# Antibody substitutions at the surface of azurin

The target was azurin, from Pseudomonadota: MIRPSLVAGLLGLCSLPLWAAPPCSVDLEASDRIAYDRELIEVSRSCREFTVNLRHSGTQEKTRMGHNWVLVRAADLPAVHDSGLLGGFANGFVQPGDARVIAASRLLGGGESQAVTFAVSRLQPGEQYRFFCSFPGHGGLMQGRLRLVD

The starting antibody Fv, numbered sequentially along each chain: VH: EVQLVESGGGVVQPGRSLRLSCAASGFTFSDYLMHWVRQAPGKGLEWVAVILILGYSKYYADSVKGRFTISRDNSKSTLYLQMNNLRAEDTAVYYCARSGWSGGDGGGSGLFSLAYWGQGTLVTVSS VL: QSVLTQPPSVSAAPGQKVTISCSGSSSNIGVEFVSWYQQLPGTAPKLLIYDNNERPSGIPDRFSGSKSGTSATLGITGLQTGDEADYYCGTFDSSLLSLVFGGGTKLTVL

In silico complex, binder last:
Amino acid sequence: MIRPSLVAGLLGLCSLPLWAAPPCSVDLEASDRIAYDRELIEVSRSCREFTVNLRHSGTQEKTRMGHNWVLVRAADLPAVHDSGLLGGFANGFVQPGDARVIAASRLLGGGESQAVTFAVSRLQPGEQYRFFCSFPGHGGLMQGRLRLVD
Amino acid sequence: EVQLVESGGGVVQPGRSLRLSCAASGFTFSDYLMHWVRQAPGKGLEWVAVILILGYSKYYADSVKGRFTISRDNSKSTLYLQMNNLRAEDTAVYYCARSGWSGGDGGGSGLFSLAYWGQGTLVTVSS
Amino acid sequence: QSVLTQPPSVSAAPGQKVTISCSGSSSNIGVEFVSWYQQLPGTAPKLLIYDNNERPSGIPDRFSGSKSGTSATLGITGLQTGDEADYYCGTFDSSLLSLVFGGGTKLTVL
């Protein structure tokens, strides 16, 4: 991190922004509107691990409005979502041991939260990743992109 | 009106094959999980298989794994059960059943419920 | 061998109430959703209850469902002779990754 004091001696019309290392975490909200509050998560290659802080901001129970966060390669999303139905409620609608799942949260109900951490080395440059909610009926509208950035 | 009509049952010898069909009407077939359930004479219900909406995810009871294949043709609104290497214990009425869950948004209500059933087709495996 | 256990039979007089139990485990009834089916003699099963306690359209409210712990109960009030049938509970089992049924209960209306 560049110290601001080294730049403070430059008295001009140009104000230089402070550059901080990209955060290795993001806050993600999932709501009773069956929506995440982000469509894109960018993961810096400089992070060894990345954390998604998932929060269910709604009030409905997980049996009726459950949300999770499931990270896959984009090409795998339809198949993981389809097969996840037969994981059942107890397995958070993810097949146990599904190797296509890079990271996943538990199923959350309203007011619940979980941090999900994964190794950035599991992501390949140039590969397209998606995250989605695997609760039945949610995955078609409740998804987003995740990508490596510099 | 939802209708499910099974066909293809009959009497066969052990080791032979049969293919069951279930013609569906009165709903958008491609929106629903479809199941086969069987009932041996005088016995209870036994779940056999499910095929998910995309048609590639298929699950089977242990008693039929490796011998039975469920499939669907969404363009013909038809569900199938290919039954190979039939055994005497496969003797049953075979029902086609539709999930109560449509695969749309709004949660998982009725996902593992069997909301509509056909009248069944009898398979008898005997020599 | 059914994964879920039901009494083999129950009986009651017309107008009375009856309950049918279904006993399972923490991998099925304890964490998944229960359905109940009626099978009249010589007919296919019919869904009576889904999601533990919900009735499909057309099922009268004298049929009710509940669950507690690893057990589920079907209640039938105002018994009619037309209720004489076999009744099955069913649910998903998250360990077997399959649907499972009880062995069935024959209801006799005397």

Every structure and effect described here came from comparing computed predictions, and none was measured.

## Heavy L52I and heavy L111W

The first mutant paired heavy L52I with heavy L111W, and predicted binding worsened sharply. In CDR-H2, Leu52 had rested against azurin's helix at Asp82, Ser83 and Leu86, whereas isoleucine traded Ser83 for Leu85. In CDR-H3, tryptophan at 111 kept the target's Leu85 but exchanged its Phe93 for Pro136, while heavy Trp101 lost Leu85. The larger ring may have crowded its neighbour, though either substitution could have been responsible. The starting design remained the current lead.

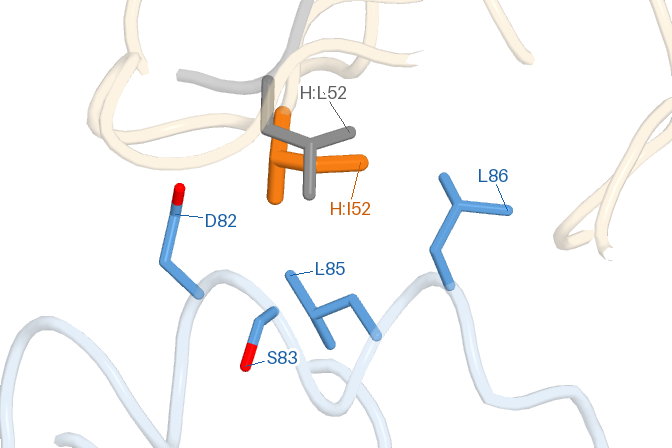
Heavy L52I beside azurin's Asp82, Ser83, Leu85 and Leu86, with the old side chain gray, the new one orange and target residues blue. The close-ups each come from a single predicted structure, whose polar contacts are dashed; the text goes by what most predictions agree on, which may be fewer bonds.

## Heavy Y56T and heavy G106T

With heavy Y56T and heavy G106T, binding would probably be improved. Position 56 in CDR-H2 made no lasting contact as either tyrosine or threonine. In CDR-H3, Gly106 had only grazed azurin's Ile34, and threonine settled against it. Giving a hydrophobic neighbour a small side chain to meet was a plausible benefit, but the substitutions were not tested apart. Both entered the current lead.

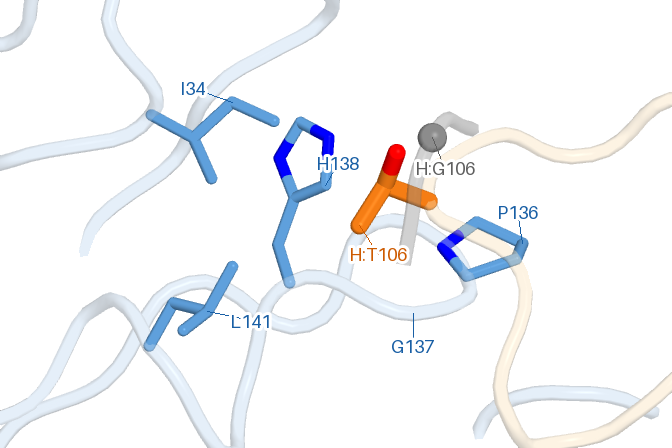
Heavy G106T with azurin's Ile34, Pro136, Gly137, His138 and Leu141.

## Heavy L33I and heavy G107Y

The mutant carrying heavy L33I and heavy G107Y was predicted to bind more tightly than the current lead. Position 33 in CDR-H1 stayed at the fringe of azurin's Leu85. Position 107 gave up a backbone hydrogen bond to the target's Pro136 and laid its new ring against Arg64 and Met65, whose long side chains can suit an aromatic partner. Heavy Thr106 and Ser57 also gained hydrogen bonds to azurin's His138 and Asp82, respectively, so the benefit may have been distributed. Both substitutions were kept.

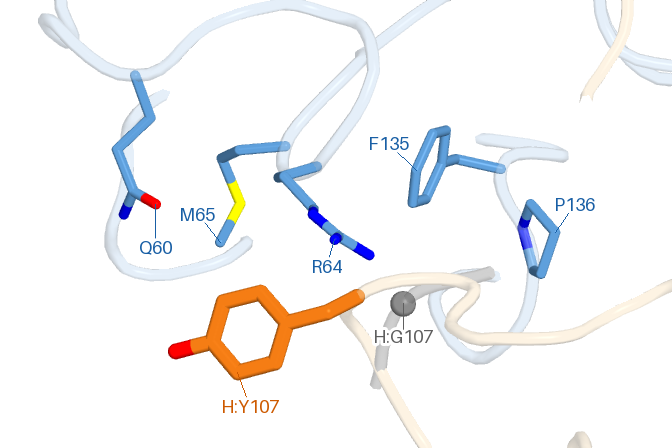
Heavy G107Y with azurin's Gln60, Arg64, Met65, Phe135 and Pro136.

## Heavy I53N and light S94Y

For heavy I53N with light S94Y, predicted binding was far down. The backbone of heavy Ile53 had hydrogen-bonded to azurin's Asp82, and that of light Ser94, in CDR-L3, to its Asn91. The mutant could not be placed reliably on the target, leaving no new contacts to interpret. Either side chain might have disturbed the loop shape behind those bonds. Neither was retained.

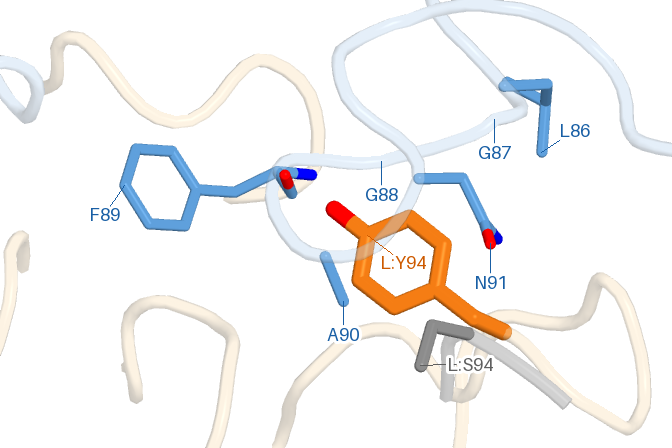
Light S94Y, laid onto the earlier design's pose, with azurin's Leu86 through Asn91.

## Heavy L52S and heavy G108R

In the mutant with heavy L52S and heavy G108R, modelled recognition of azurin improved over the current lead. Serine at 52 still touched the target's Asp82 and Leu86 and added a hydrogen bond to Asp82, a natural partner for a hydroxyl. Heavy Ile33 and Ile53 also closed onto azurin's Leu85.

Gly108 had merely brushed the target's Phe135 and Pro136. Arginine lay against both, reached Phe93 and hydrogen-bonded to the backbone of Thr63. Its long stem and polar tip seemed suited to a greasy patch with backbone nearby. Either substitution could have helped, and both were carried forward.

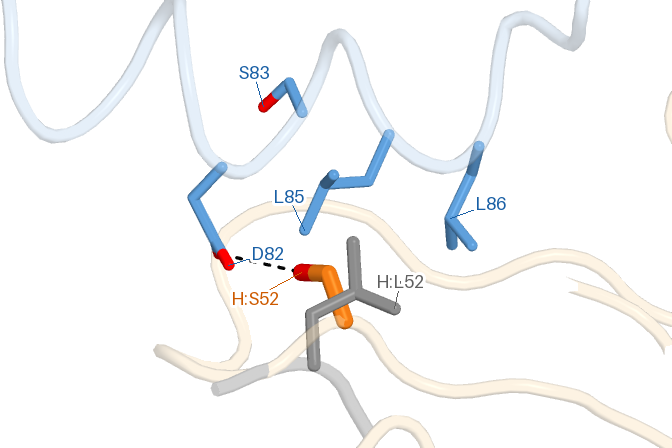
Heavy L52S with azurin's Asp82, Ser83, Leu85 and Leu86.

## Light V31A and light F92Y

Following light V31A and light F92Y, predicted binding was essentially unaltered. Shortening Val31 in CDR-L1 loosened its contact with azurin's Ala90. Tyrosine at 92 kept the target's Gly88, exchanged Gly87 for Leu86 and hydrogen-bonded to the Leu86 backbone. A small gain may have offset a small loss, or neither mattered much. The current lead stayed.

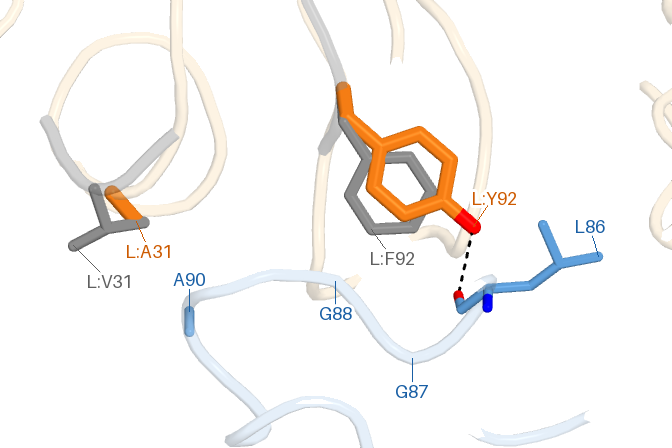
Light F92Y and V31A with azurin's Leu86, Gly87, Gly88 and Ala90.

## Heavy T56N and heavy K58M

Heavy T56N and heavy K58M came next, and predicted binding held steady. In the current lead, Thr56 had by now joined the interface, hydrogen-bonding to azurin's Ala79, Asp82 and Ser83. Asparagine retained bonds to Asp82 and Ser83, suggesting that another compact polar residue could serve. Position 58 only skimmed the target's Leu86 as lysine or methionine. Neither substitution was adopted.

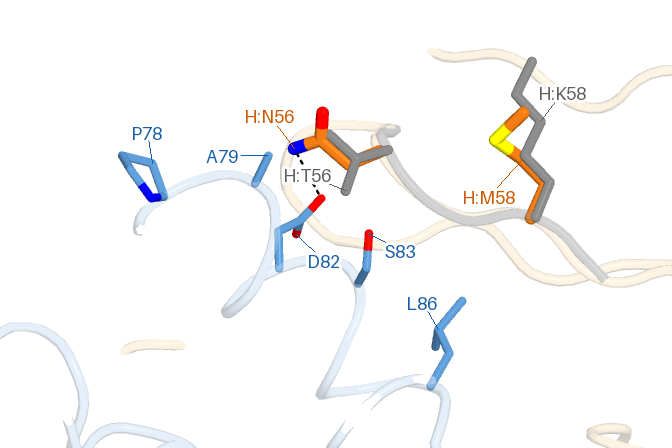
Heavy T56N and K58M with azurin's Pro78, Ala79, Asp82, Ser83 and Leu86.

## Heavy Y107G and light F92Y

With heavy Y107G and light F92Y, binding would probably be left much as it was. Restoring glycine sacrificed the ring's contacts with azurin's Arg64 and Met65 but recovered the backbone bond to its Pro136, while heavy Thr106 lost His138. Light Tyr92 again bonded to the target's Leu86 backbone. Since F92Y had already appeared in a neutral pair, heavy Tyr107 looked dispensable in this background. It nevertheless remained in the unchanged lead.

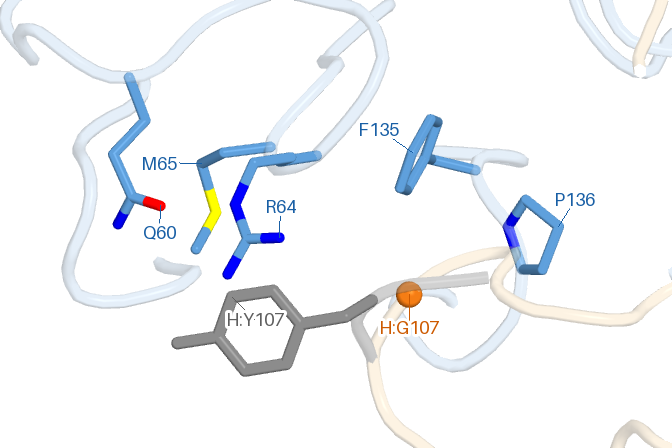
Heavy Y107G with azurin's Gln60, Arg64, Met65, Phe135 and Pro136.

## Heavy G55S and heavy Y59I

The mutant bearing heavy G55S and heavy Y59I was expected to bind about as well as the current lead. Position 55 lost its backbone hydrogen bond to azurin's Asp82. Isoleucine at 59 still covered the target's Leu86 but lacked a hydroxyl for Gln95. Those bonds were apparently expendable while the rest of CDR-H2 largely held its place. The pair was set aside.

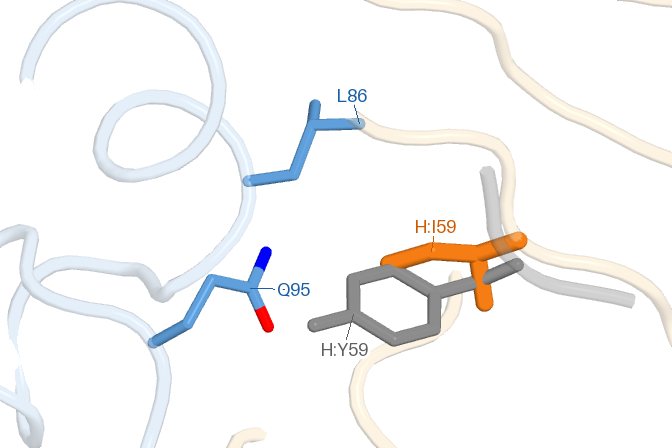
Heavy Y59I with azurin's Leu86 and Gln95.

## Light V31I and light L97G

For light V31I with light L97G, predicted binding was down. Isoleucine at 31 kept azurin's Ala90 and added Phe89. Glycine at 97, however, left the target's Pro96 without its leucine partner, and light Ser94 lost its backbone bond to Asn91. A looser CDR-L3 seemed the likelier cause, although it was not isolated. Both substitutions were dropped.

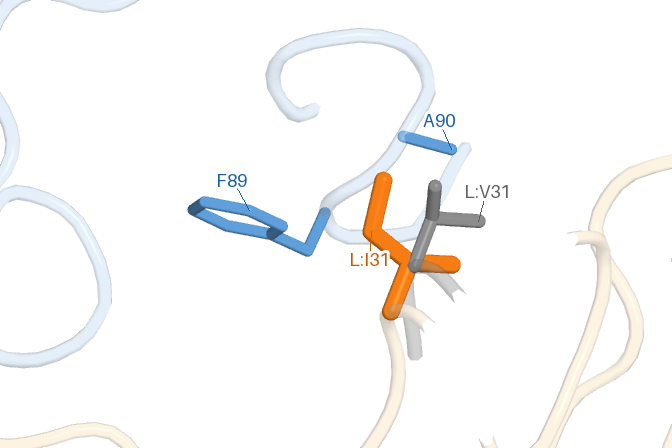
Light V31I with azurin's Phe89 and Ala90.

## Heavy I53W and heavy L54V

With heavy I53W and heavy L54V, modelled recognition was much poorer than in the current lead. Tryptophan still touched azurin's Leu85, but the shorter valine no longer reached its Pro78. Heavy positions 53, 54 and 55 all lost their backbone bonds to the target's Asp82, and heavy Thr56 came away from Ala79. The altered side chains probably unseated the turn that cradled the aspartate. The lead was unchanged.

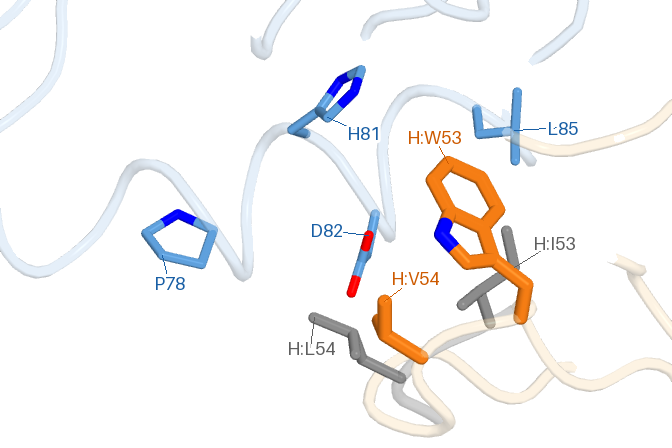
Heavy I53W and L54V with azurin's Pro78, His81, Asp82 and Leu85.

## Heavy I33M and heavy I53M

Following heavy I33M and heavy I53M, predicted binding was reduced. The methionines preserved the isoleucines' contacts: position 33 with azurin's Leu85 and Leu86, and position 53 with its Asp82 and Leu85. Elsewhere, heavy Thr56 lost a bond to the target's Ser83 and heavy Tyr107 lost Met65, but neutral mutants had shed those too. The contacts did not explain the decline, and the isoleucines stayed.

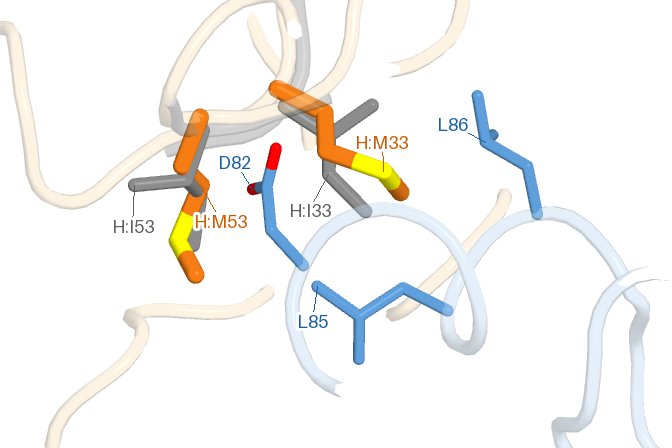
Heavy I33M and I53M with azurin's Asp82, Leu85 and Leu86.

## Light F92V and light L97Y

Light F92V was combined with light L97Y, and predicted binding worsened greatly. Phe92 had lain over azurin's Gly87 and Gly88, where the lack of side chains lets a flat ring approach the backbone. Valine made no stable contact. Tyrosine at 97 still met the target's Pro96, but light Ser94 again lost its bond to Asn91. As tyrosine had been tolerated at 92, removing the ring was a reasonable suspect. Neither substitution was kept.

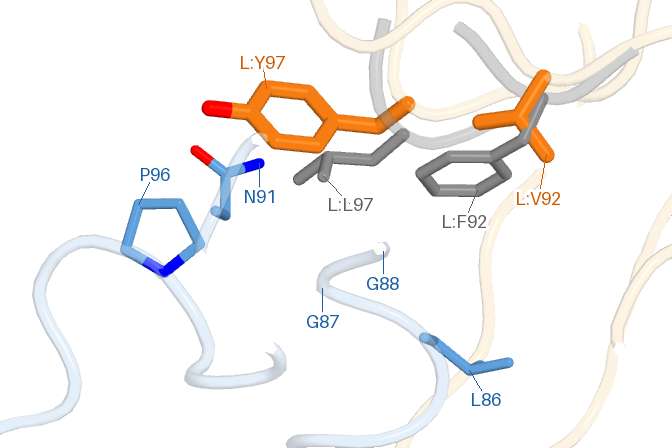
Light L97Y and F92V with azurin's Leu86, Gly87, Gly88, Asn91 and Pro96.

## Light V31A and light S98R

With light V31A and light S98R, binding would probably be about the same. Alanine again only grazed azurin's Phe89 and Ala90, and position 98 did not engage the target as serine or arginine. This further neutral result with V31A suggested that light Val31 contributed little. The current lead stood.

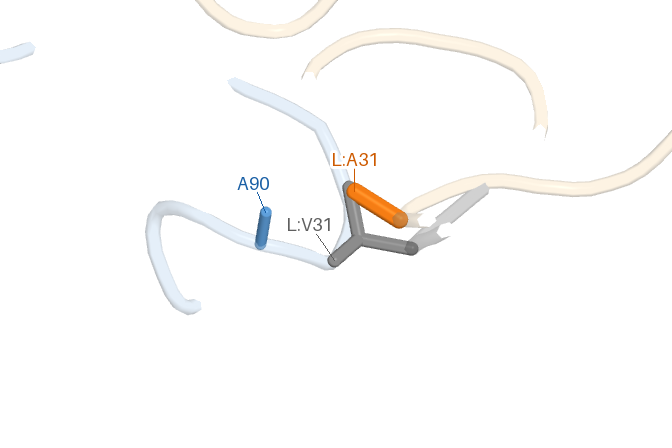
Light V31A with azurin's Ala90.

## Heavy S57N and light E32W

The mutant with heavy S57N and light E32W was predicted to bind far more weakly than the current lead. Heavy Ser57 had sat against azurin's Ser83 and Leu86 and hydrogen-bonded to its Gln95. Light Glu32 had bonded to the backbone of the target's Phe89 and Ala90. No trustworthy complex emerged for the mutant. Tryptophan cannot accept hydrogen bonds as a carboxylate does, which offered one explanation, but the asparagine could also have interfered. Both were discarded.

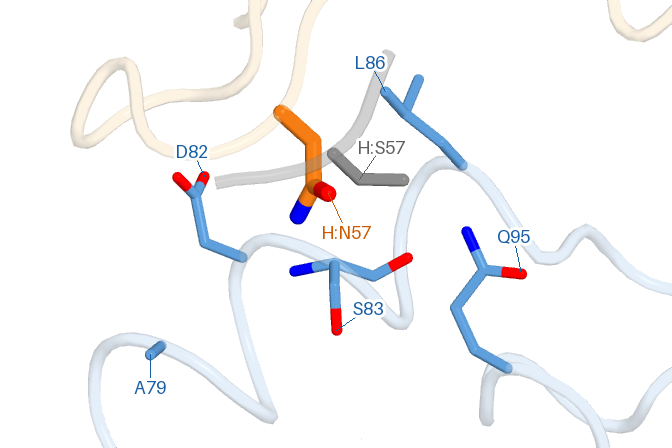
Heavy S57N with azurin's Ala79, Asp82, Ser83, Leu86 and Gln95.

## Heavy I33Y and heavy L54V

For heavy I33Y with heavy L54V, predicted binding was steeply down. Tyrosine kept azurin's Leu85 and Leu86 and even hydrogen-bonded to its Asp82. Yet position 54 lost the target's Pro78, and heavy positions 54 and 55 lost their backbone bonds to Asp82. Both mutants containing L54V had fared badly, which implicated the valine, though each also introduced a bulky aromatic. The lead did not change.

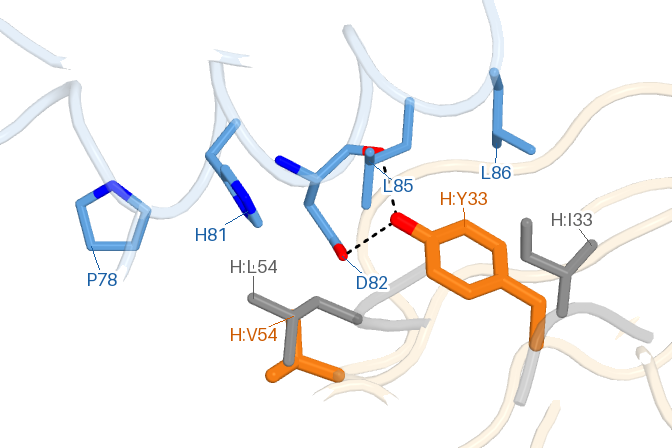
Heavy I33Y and L54V with azurin's Pro78, His81, Asp82, Leu85 and Leu86.

## Heavy S52G and light F33W

With heavy S52G and light F33W, modelled recognition was poorer than in the current lead. Light position 33 touched azurin's Thr63 and Phe89 with either ring. Glycine at heavy 52 lost the hydroxyl's bond to the target's Asp82, and heavy Gly55 lost its own, although heavy Ser57 gained one. This was consistent with Ser52 helping to organize CDR-H2, without clearing the tryptophan of blame. Neither was carried forward.

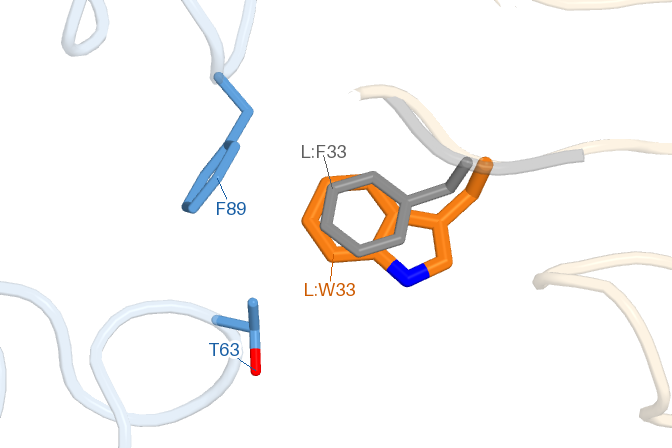
Light F33W with azurin's Thr63 and Phe89.

## The final design

The best design carried heavy L33I, L52S, Y56T, G106T, G107Y and G108R with the original light chain. It was predicted to bind far better than the start, through a confidently modelled interface.

Its sequence was: VH: EVQLVESGGGVVQPGRSLRLSCAASGFTFSDYIMHWVRQAPGKGLEWVAVISILGTSKYYADSVKGRFTISRDNSKSTLYLQMNNLRAEDTAVYYCARSGWSGGDTYRSGLFSLAYWGQGTLVTVSS VL: QSVLTQPPSVSAAPGQKVTISCSGSSSNIGVEFVSWYQQLPGTAPKLLIYDNNERPSGIPDRFSGSKSGTSATLGITGLQTGDEADYYCGTFDSSLLSLVFGGGTKLTVL

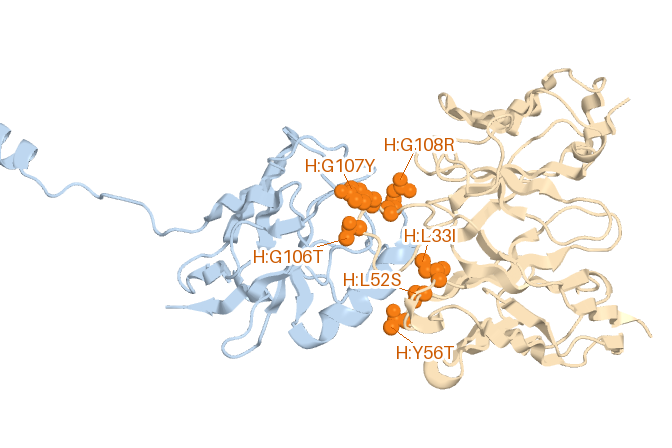
The final complex, with azurin pale blue, the antibody pale orange and side chains that differ from the start as orange spheres.

## What azurin asks of a binder

These preferences are inferences from paired substitutions. Above all, the predictions favored a CDR-H2 turn that wrapped azurin's Asp82 in backbone and side-chain hydrogen bonds, with serine at heavy 52, isoleucine at 53, leucine at 54 and a compact polar residue at 56. Heavy Ile33, Trp101 and Phe112 supplied hydrophobic cover for the target's Leu85 and Leu86.

In CDR-H3, they favored a threonine at 106 against azurin's Ile34 and an arginine at 108 reaching across its Phe93, Phe135 and Pro136. On the light chain, they favored Glu32 facing the target's Phe89–Ala90 backbone, an aromatic at 92 over Gly88, Ser94 beside Asn91 and Leu97 against Pro96.

Heavy 55, 58, 59 and 107 and light 31 and 98 appeared more forgiving. The predictions argued against bulky aromatics at heavy 33, 53 and 111, valine at heavy 54, and stripping side-chain bulk from light 92 or 97. A new contact seemed to be worth little if it came at the cost of the loop shapes that held azurin's Asp82 and Asn91.